Q: The target is a phosphotransferase from Komagataeibacter, with this sequence: MLSRADIEARMPHAGASCLLERVIAHDVQTIHCTTRAHLDPANPLRRNGRLDMVCGVEIGMQAAALHGGLHMQTGGPRIGYLTTLRHVSLAPGRLDQPQWGTLQVRATCEQADEQGMRYHFSVESEAGTVLVTGHGFVVLQPQEQQP

The starting design is a 94-residue minibinder: GEGERRNFDFSVEGPLPAFPNPREAAIYASLAILAFLYYLQTEDSDDEEERERGRRTFESVLASPPPSPEELRALFRELRPLREAFPSLFPGLP

Predicted complex (target, then binder):
Amino acid sequence: MLSRADIEARMPHAGASCLLERVIAHDVQTIHCTTRAHLDPANPLRRNGRLDMVCGVEIGMQAAALHGGLHMQTGGPRIGYLTTLRHVSLAPGRLDQPQWGTLQVRATCEQADEQGMRYHFSVESEAGTVLVTGHGFVVLQPQEQQP
Amino acid sequence: GEGERRNFDFSVEGPLPAFPNPREAAIYASLAILAFLYYLQTEDSDDEEERERGRRTFESVLASPPPSPEELRALFRELRPLREAFPSLFPGLP
């Protein structure tokens, strides 16, 4: 289990831009996080007071990025870029509804090699309603240290 | 519409004219996803200026021919608010 502070220490961004609050469990293939960031008025994806369901893609991919940082280290430091989305499915309505309760965020690494990873991600309400699912393809590049 | 799930795929891959290097190609693809998600977020807005901005941003990133490296750097600066809103999709810039 990882706290919010543990998550922020492993993410390139902190504060309101970090949309995950707790890691419940993780292993070499999967990660399970929880969050109530969809109810935070300071959520940076909020526009005109609303948080669109599509914003769950970012939440899901933050979990994938965190999993990659914890388990998918090969060679020197690298940055992952999301380059493809497949089979993304969004529930109707808004993400910023109190009825969703604490969101359950999961990412599963389905394939990985030296070039990148494919993740399945999902965001569910506390009660198990599937709000967002999809696959994200991540390309790994060496972290630039040059001019 | 209201009451139905919304489904989509998105990729700028394929026979894009090869960028000079893999890093630039990856950055462009990631920027295109960012612009697409912004467009999806704004397309149903009651604010016409917001809808138009989302559409123009997406069209600019997917211009044909695709943006040069110099144009990509300019788009990075203009899209800073979106990059800060979707940080995992657009890592690597301070």

Where do they meet?

A: The binder's strand pairs with the target's Leu85 to Leu90 stretch. Its first helix lies across target Tyr81, Leu82 and Val54, its second reaches target Arg47 and Asn48, and a late loop meets target His13 and Glu58. All structures and binding outcomes here are computed predictions, not measurements.

Q: Binder Ser30 rests on target Tyr81, and binder Ile33 on target Leu82 through Leu85. What is your verdict on Ser30→Ala with Ile33→Val in the first helix: a help, a hindrance, or neither?

A: Neither, by the prediction, so the starting design remains the current lead. Ala30 keeps its contact, while the smaller Val33 loses target Thr84. Binder Leu37 now reaches target Leu85, perhaps offsetting losses elsewhere.

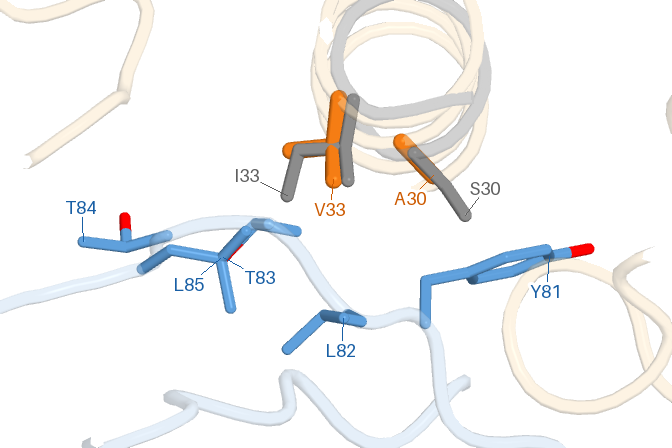
Binder edits Ser30→Ala and Ile33→Val, with old side chains gray, new ones orange, and target Tyr81 through Leu85 blue. Only one of the repeated predictions is pictured each time, with dashes for its possible hydrogen bonds; the text follows the consensus of the predictions, so the two can differ.

Q: Binder Pro87, in the late loop, touches target His13. Is Pro87→Ser together with Ser30→Ala an improvement or a regression?

A: A predicted improvement, and this candidate becomes the current lead. Ser87 forms backbone hydrogen bonds with target His13 and Glu58, Ala30 leaves target Tyr81, and binder Val12 pairs with target Thr83. Serine has the backbone NH that proline lacks, which may help, though neither edit is tested alone.

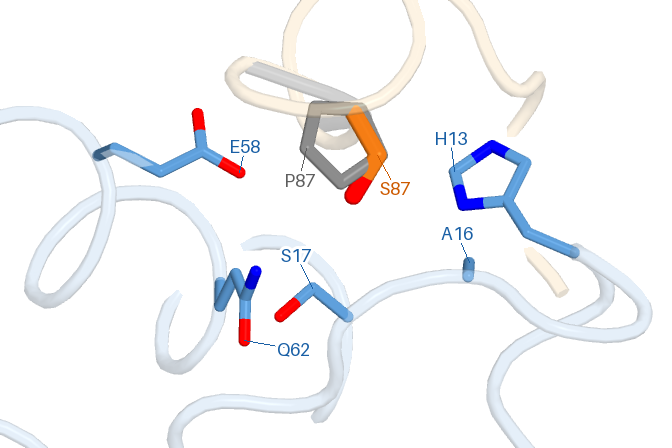
Binder Pro87→Ser beside target His13, Ser17 and Glu58.

Q: Binder loop residue Glu4 grazes target Pro92, and binder Phe86 lies against target Leu45 and Glu58. I'm considering ordering Glu4→Ile with Phe86→Ile. Should it bind better or worse?

A: Far worse, the model predicts. Ile4 stays peripheral, Ile86 loses target Leu45, and binder Ser88 loses its backbone bond to target Glu58. Isoleucine may lack the reach of the aromatic ring.

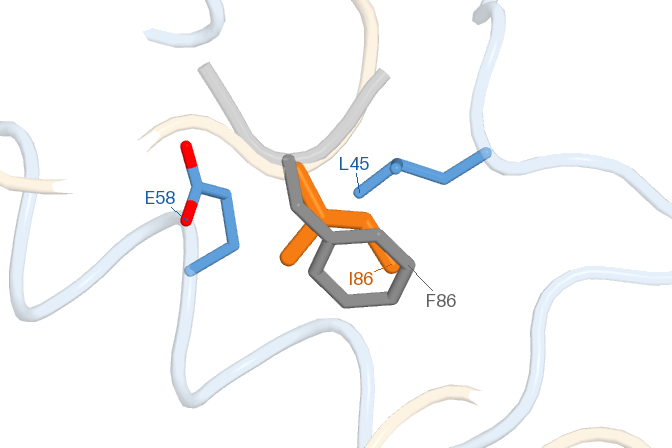
Binder Phe86→Ile beside target Leu45 and Glu58.

Q: Suppose Phe86→Ile comes with Glu84→Asp instead, where the binder's third helix brushes target Ser17. Would you expect that to help engagement?

A: No, it should hinder it severely. Asp84 makes only faint contact, and Ile86 again loses target Leu45, despite a backbone bond to target Glu58. Losing the ring is the likely common cause, although both candidates carry a second edit.

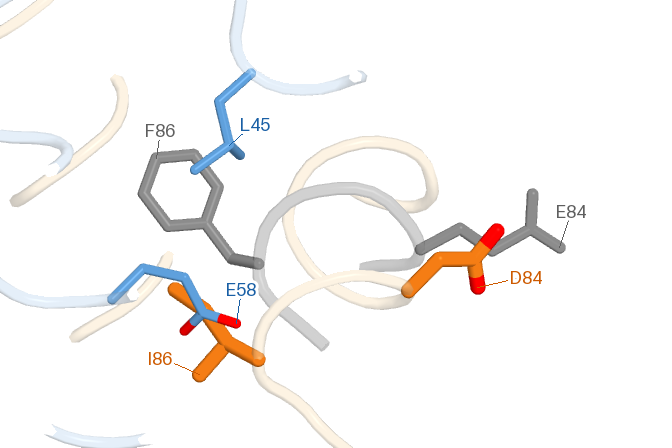
Binder Phe86→Ile and Glu84→Asp with target Leu45 and Glu58.

Q: Phe8 in the binder's strand touches target Val88 and Leu90, and Leu40 in its first helix touches target Val54. Are Phe8→Trp and Leu40→Lys a help or a hindrance?

A: A large predicted hindrance. The binder shifts, and Trp8 bonds to the backbone of target His87 and Val88 but loses its side-chain packing. Lys40 meets target Val54 and Leu90. A bulkier ring and a charge probably suit this nonpolar patch poorly.

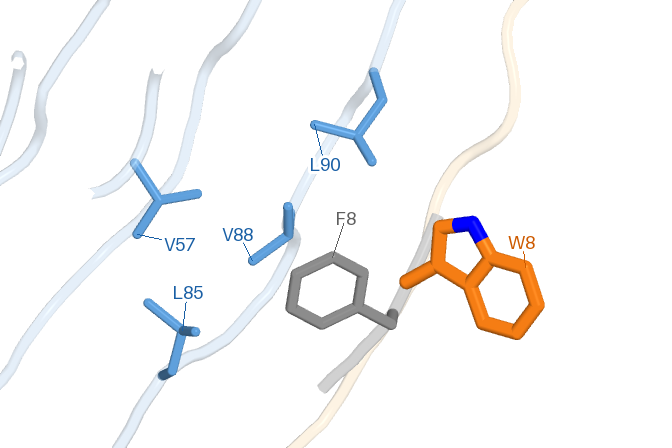
Binder Phe8→Trp among target Leu85, Val88 and Leu90.

Q: Binder Ala26, in the first helix, sits against target Tyr81, while binder Glu84 skims target Ser17. Does Ala26→Gly with Glu84→His improve on the current lead or regress?

A: It regresses sharply in the model. Gly26 hardly reaches the tyrosine, His84 remains marginal, and binder Glu50 loses its bond to target Asn48. Glycine removes a packing methyl group and may also loosen the helix.

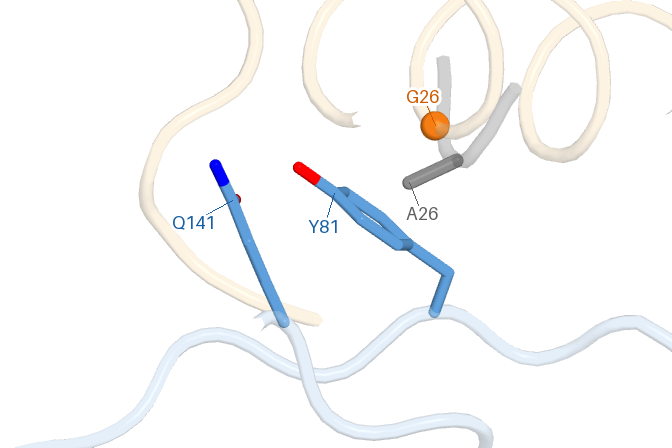
Binder Ala26→Gly near target Tyr81 and Gln141.

Q: Binder Asp9 contacts target Arg86 and bonds to the backbone of target His87; binder Ala29 lightly touches target Leu82 and Thr83. If I order Asp9→Ser with Ala29→Ser, is binding better or worse?

A: Predicted binding drops steeply. Ser9 keeps the hydrogen bond but loses the arginine. Ser29 settles against target Thr83, while binder Ser11 and Val12 lose their bonds to the target strand. Removing a negative charge beside arginine could contribute.

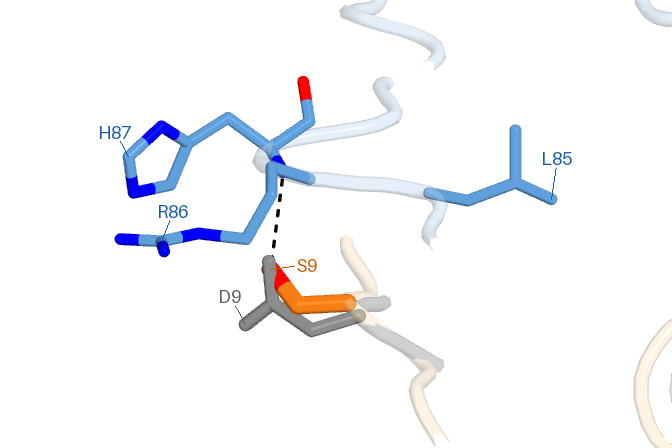
Binder Asp9→Ser beside target Arg86 and His87.

Q: Binder Ser87 bonds through its backbone to target His13 and Glu58, and the binder's terminal Pro94 has no lasting contact. Would Ser87→Pro with Pro94→Gln help engagement?

A: No, modelled engagement seems unaffected, and the current lead stays. Pro87 gives up those bonds but nestles against both residues, and Gln94 stays free. So serine looks less essential than its earlier gain suggests.

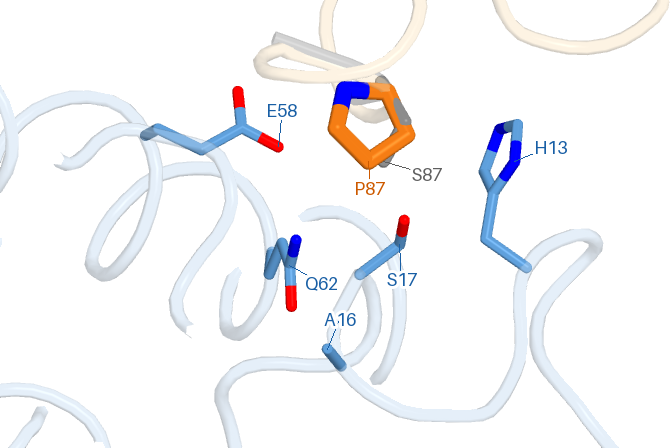
Binder Ser87→Pro beside target His13 and Glu58.

Q: Phe10, in the binder's strand, pairs with target Leu85 through the backbone alone. What is your verdict on Phe10→Ile with Pro94→Asn at the free end?

A: A help, as predicted, and this candidate becomes the current lead. Ile10 keeps the pairing and adds packing against that leucine, while Asn94 just brushes target His13. Beta-branched isoleucine favors strands, a plausible explanation, though the two edits are not separated.

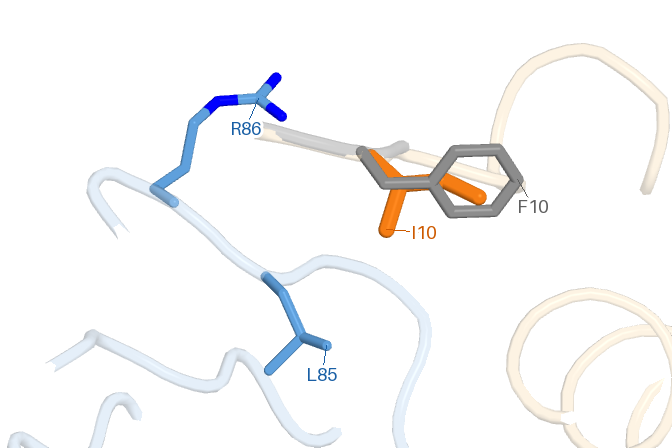
Binder Phe10→Ile beside target Leu85 and Arg86.

Q: Binder Ala29 now touches target Tyr81, and binder Ala85 fits against target Pro44 and Leu45. Are the helix edits Ala29→Leu and Ala85→Met an improvement or a regression?

A: A large predicted regression. Leu29 meets target Thr83 instead, Met85 loses target Pro44, and hydrogen bonds disappear from the binder's strand and late loop. The larger side chains may push close-fitting surfaces apart.

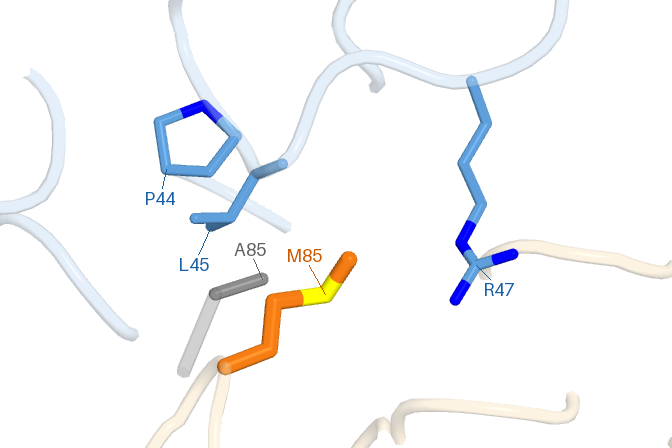
Binder Ala85→Met near target Pro44, Leu45 and Arg47.

Q: Binder Pro22, in the first helix, grazes target Gln141 and Glu144; binder Leu89, in the late loop, grazes target Glu58 and Leu82. Before I order Pro22→Tyr with Leu89→Tyr, should it bind better or worse?

A: Much worse, by the prediction. Tyr22 reaches target Val139, and Tyr89 bonds to target Glu58 while touching target Met61 and Leu82. However, binder Ser87 and Ser88 lose their backbone bonds to that glutamate, so the new contacts may displace a better arrangement.

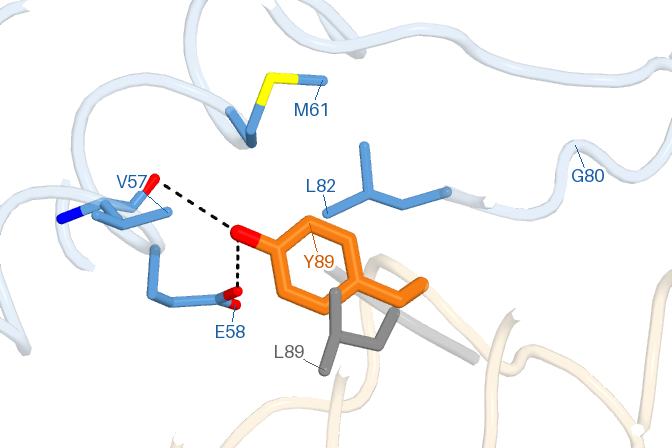
Binder Leu89→Tyr among target Glu58, Met61 and Leu82.

Q: Binder Gly3 skims target Pro92, and binder Asn7 hydrogen-bonds to target Ser89. Would you expect Gly3→Asp with Asn7→Thr to help?

A: No, predicted engagement is about the same, so neither is kept. Asp3 stays peripheral, and Thr7 touches the serine without bonding to it. That bond may be dispensable, or threonine's preference for strands may compensate.

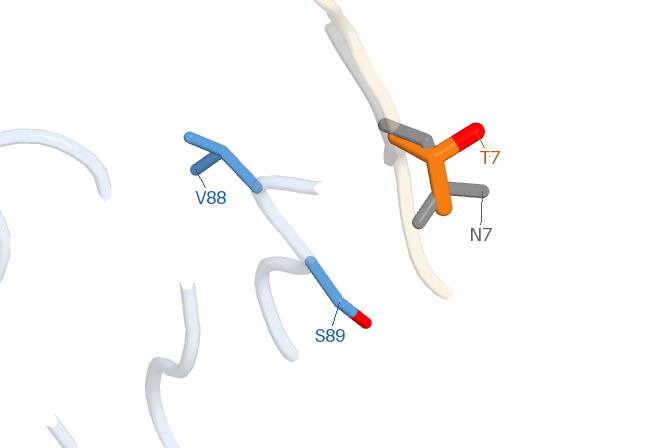
Binder Asn7→Thr beside target Val88 and Ser89.

Q: Binder Phe8 now contacts target Val54, Leu85, Val88 and Leu90, and binder Ser11 bonds to target Thr84. Is Phe8→Trp with Ser11→Phe a help, a hindrance, or neither?

A: A major hindrance in the model. Trp8 loses target Val54 and Leu85, and Phe11 trades its hydrogen bond for contact with target Thr84 and Arg86. Both tryptophan candidates lose packing, suggesting this patch fits phenylalanine better.

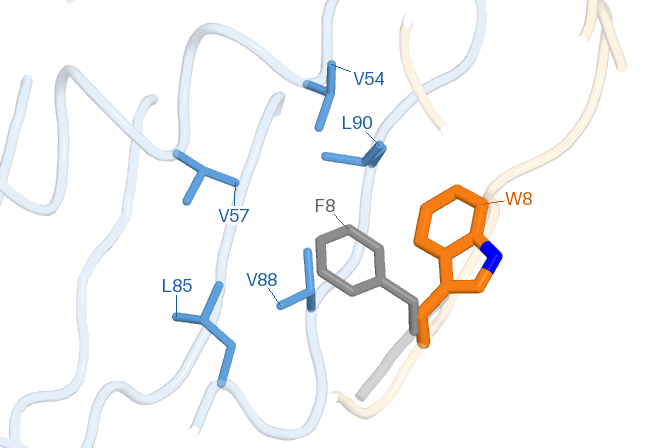
Binder Phe8→Trp among target Val54, Leu85, Val88 and Leu90.

Q: Binder Ser11 has that bond to target Thr84, and binder loop residue Pro91 only brushes target Gly80. Is Ser11→Ala with Pro91→Met an improvement or a regression?

A: Neither; it is predicted to perform on par, and the current lead stands. Met91 pairs with the backbone of target Gly80 and touches target Ala65. Ala11 loses its hydrogen bond, as does binder Val12, so gains and losses may cancel.

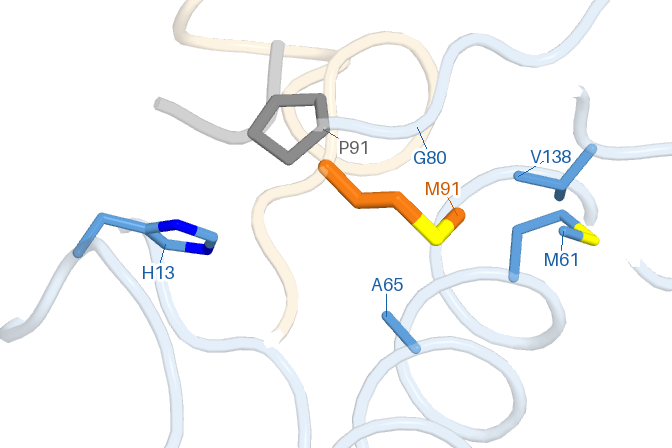
Binder Pro91→Met near target Ala65 and Gly80.

Q: Glu50, in the binder's second helix, forms a salt bridge with target Arg47 and bonds to target Asn48. Binder Phe90 has no consistent target contact. If I order Glu50→Ser with Phe90→Gln, is binding better or worse?

A: Computed binding is far worse. Ser50 loses both interactions and scarcely reaches the asparagine, while Gln90 stays off the target. The missing charge pair is a likely cause, though the phenylalanine might also support the binder's own fold.

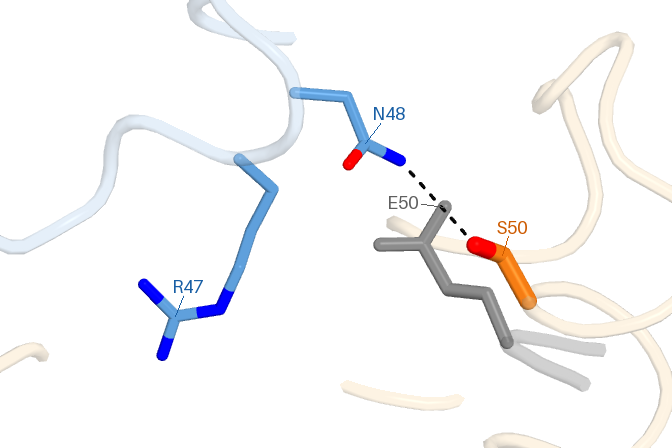
Binder Glu50→Ser beside target Arg47 and Asn48.

Q: Binder Arg6 pairs backbones with target Leu90, and binder Pro91 lightly meets target Gly80. Would Arg6→Met with Pro91→Asn help engagement?

A: No, it looks unchanged in the prediction, and neither edit is kept. Met6 adds packing on the leucine, and Asn91 pairs with target Gly80 and touches target Ala65. Binder Leu40 loses target Val54, possibly offsetting those gains.

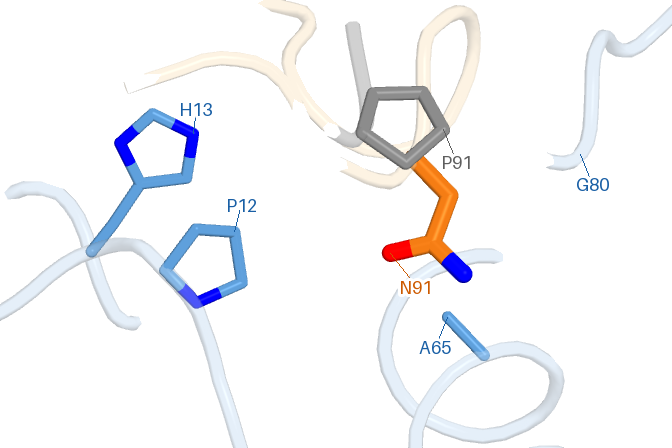
Binder Pro91→Asn near target Ala65 and Gly80.

Q: Which design is best overall?

A: The one carrying Phe10→Ile, Ser30→Ala, Pro87→Ser and Pro94→Asn. It is predicted to bind far better than the start, with a confidently modelled interface: GEGERRNFDISVEGPLPAFPNPREAAIYAALAILAFLYYLQTEDSDDEEERERGRRTFESVLASPPPSPEELRALFRELRPLREAFSSLFPGLN

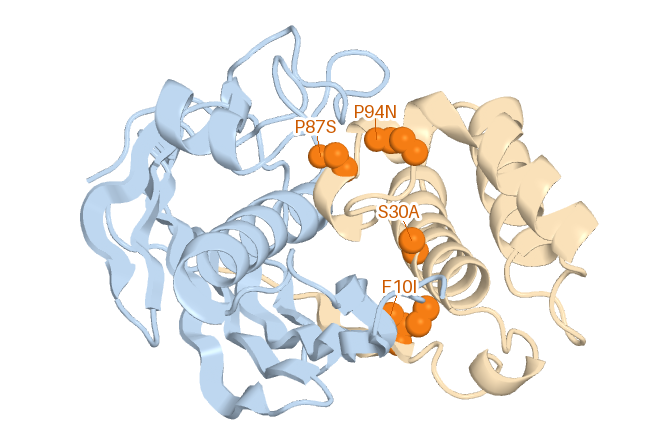
The final complex, with the target pale blue, the binder pale orange, and side chains that differ from the start as orange spheres.

Q: What does this target want from a binder?

A: The predictions favor a binder strand paired along target Thr83 to Leu90, with nonpolar side chains that fit: binder Phe8 against target Val54, Leu85, Val88 and Leu90, and binder Ile10 against target Leu85. They favor acidic binder residues, Asp9 and Glu50, beside target Arg86 and Arg47 respectively. In the binder's helices, they favor small Ala26 and Ala29 over target Tyr81, Ala85 by target Pro44, and nonpolar Leu40 on target Val54. The late loop does best with binder Phe86 spanning target Leu45 and Glu58, and nearby backbone groups bonding to that glutamate.

Binder positions 3, 6, 7, 87 and 91 appear to tolerate the substitutions tried. The edits come in pairs, so individual blame remains an inference, but the predictions argue against tryptophan at binder position 8, glycine at 26, lysine at 40, isoleucine at 86, extra bulk at 29, 85 or 89, and removing the acids at 9 and 50. Added contacts seem to offer little when they cost the existing hydrogen bonds of the strand or loop.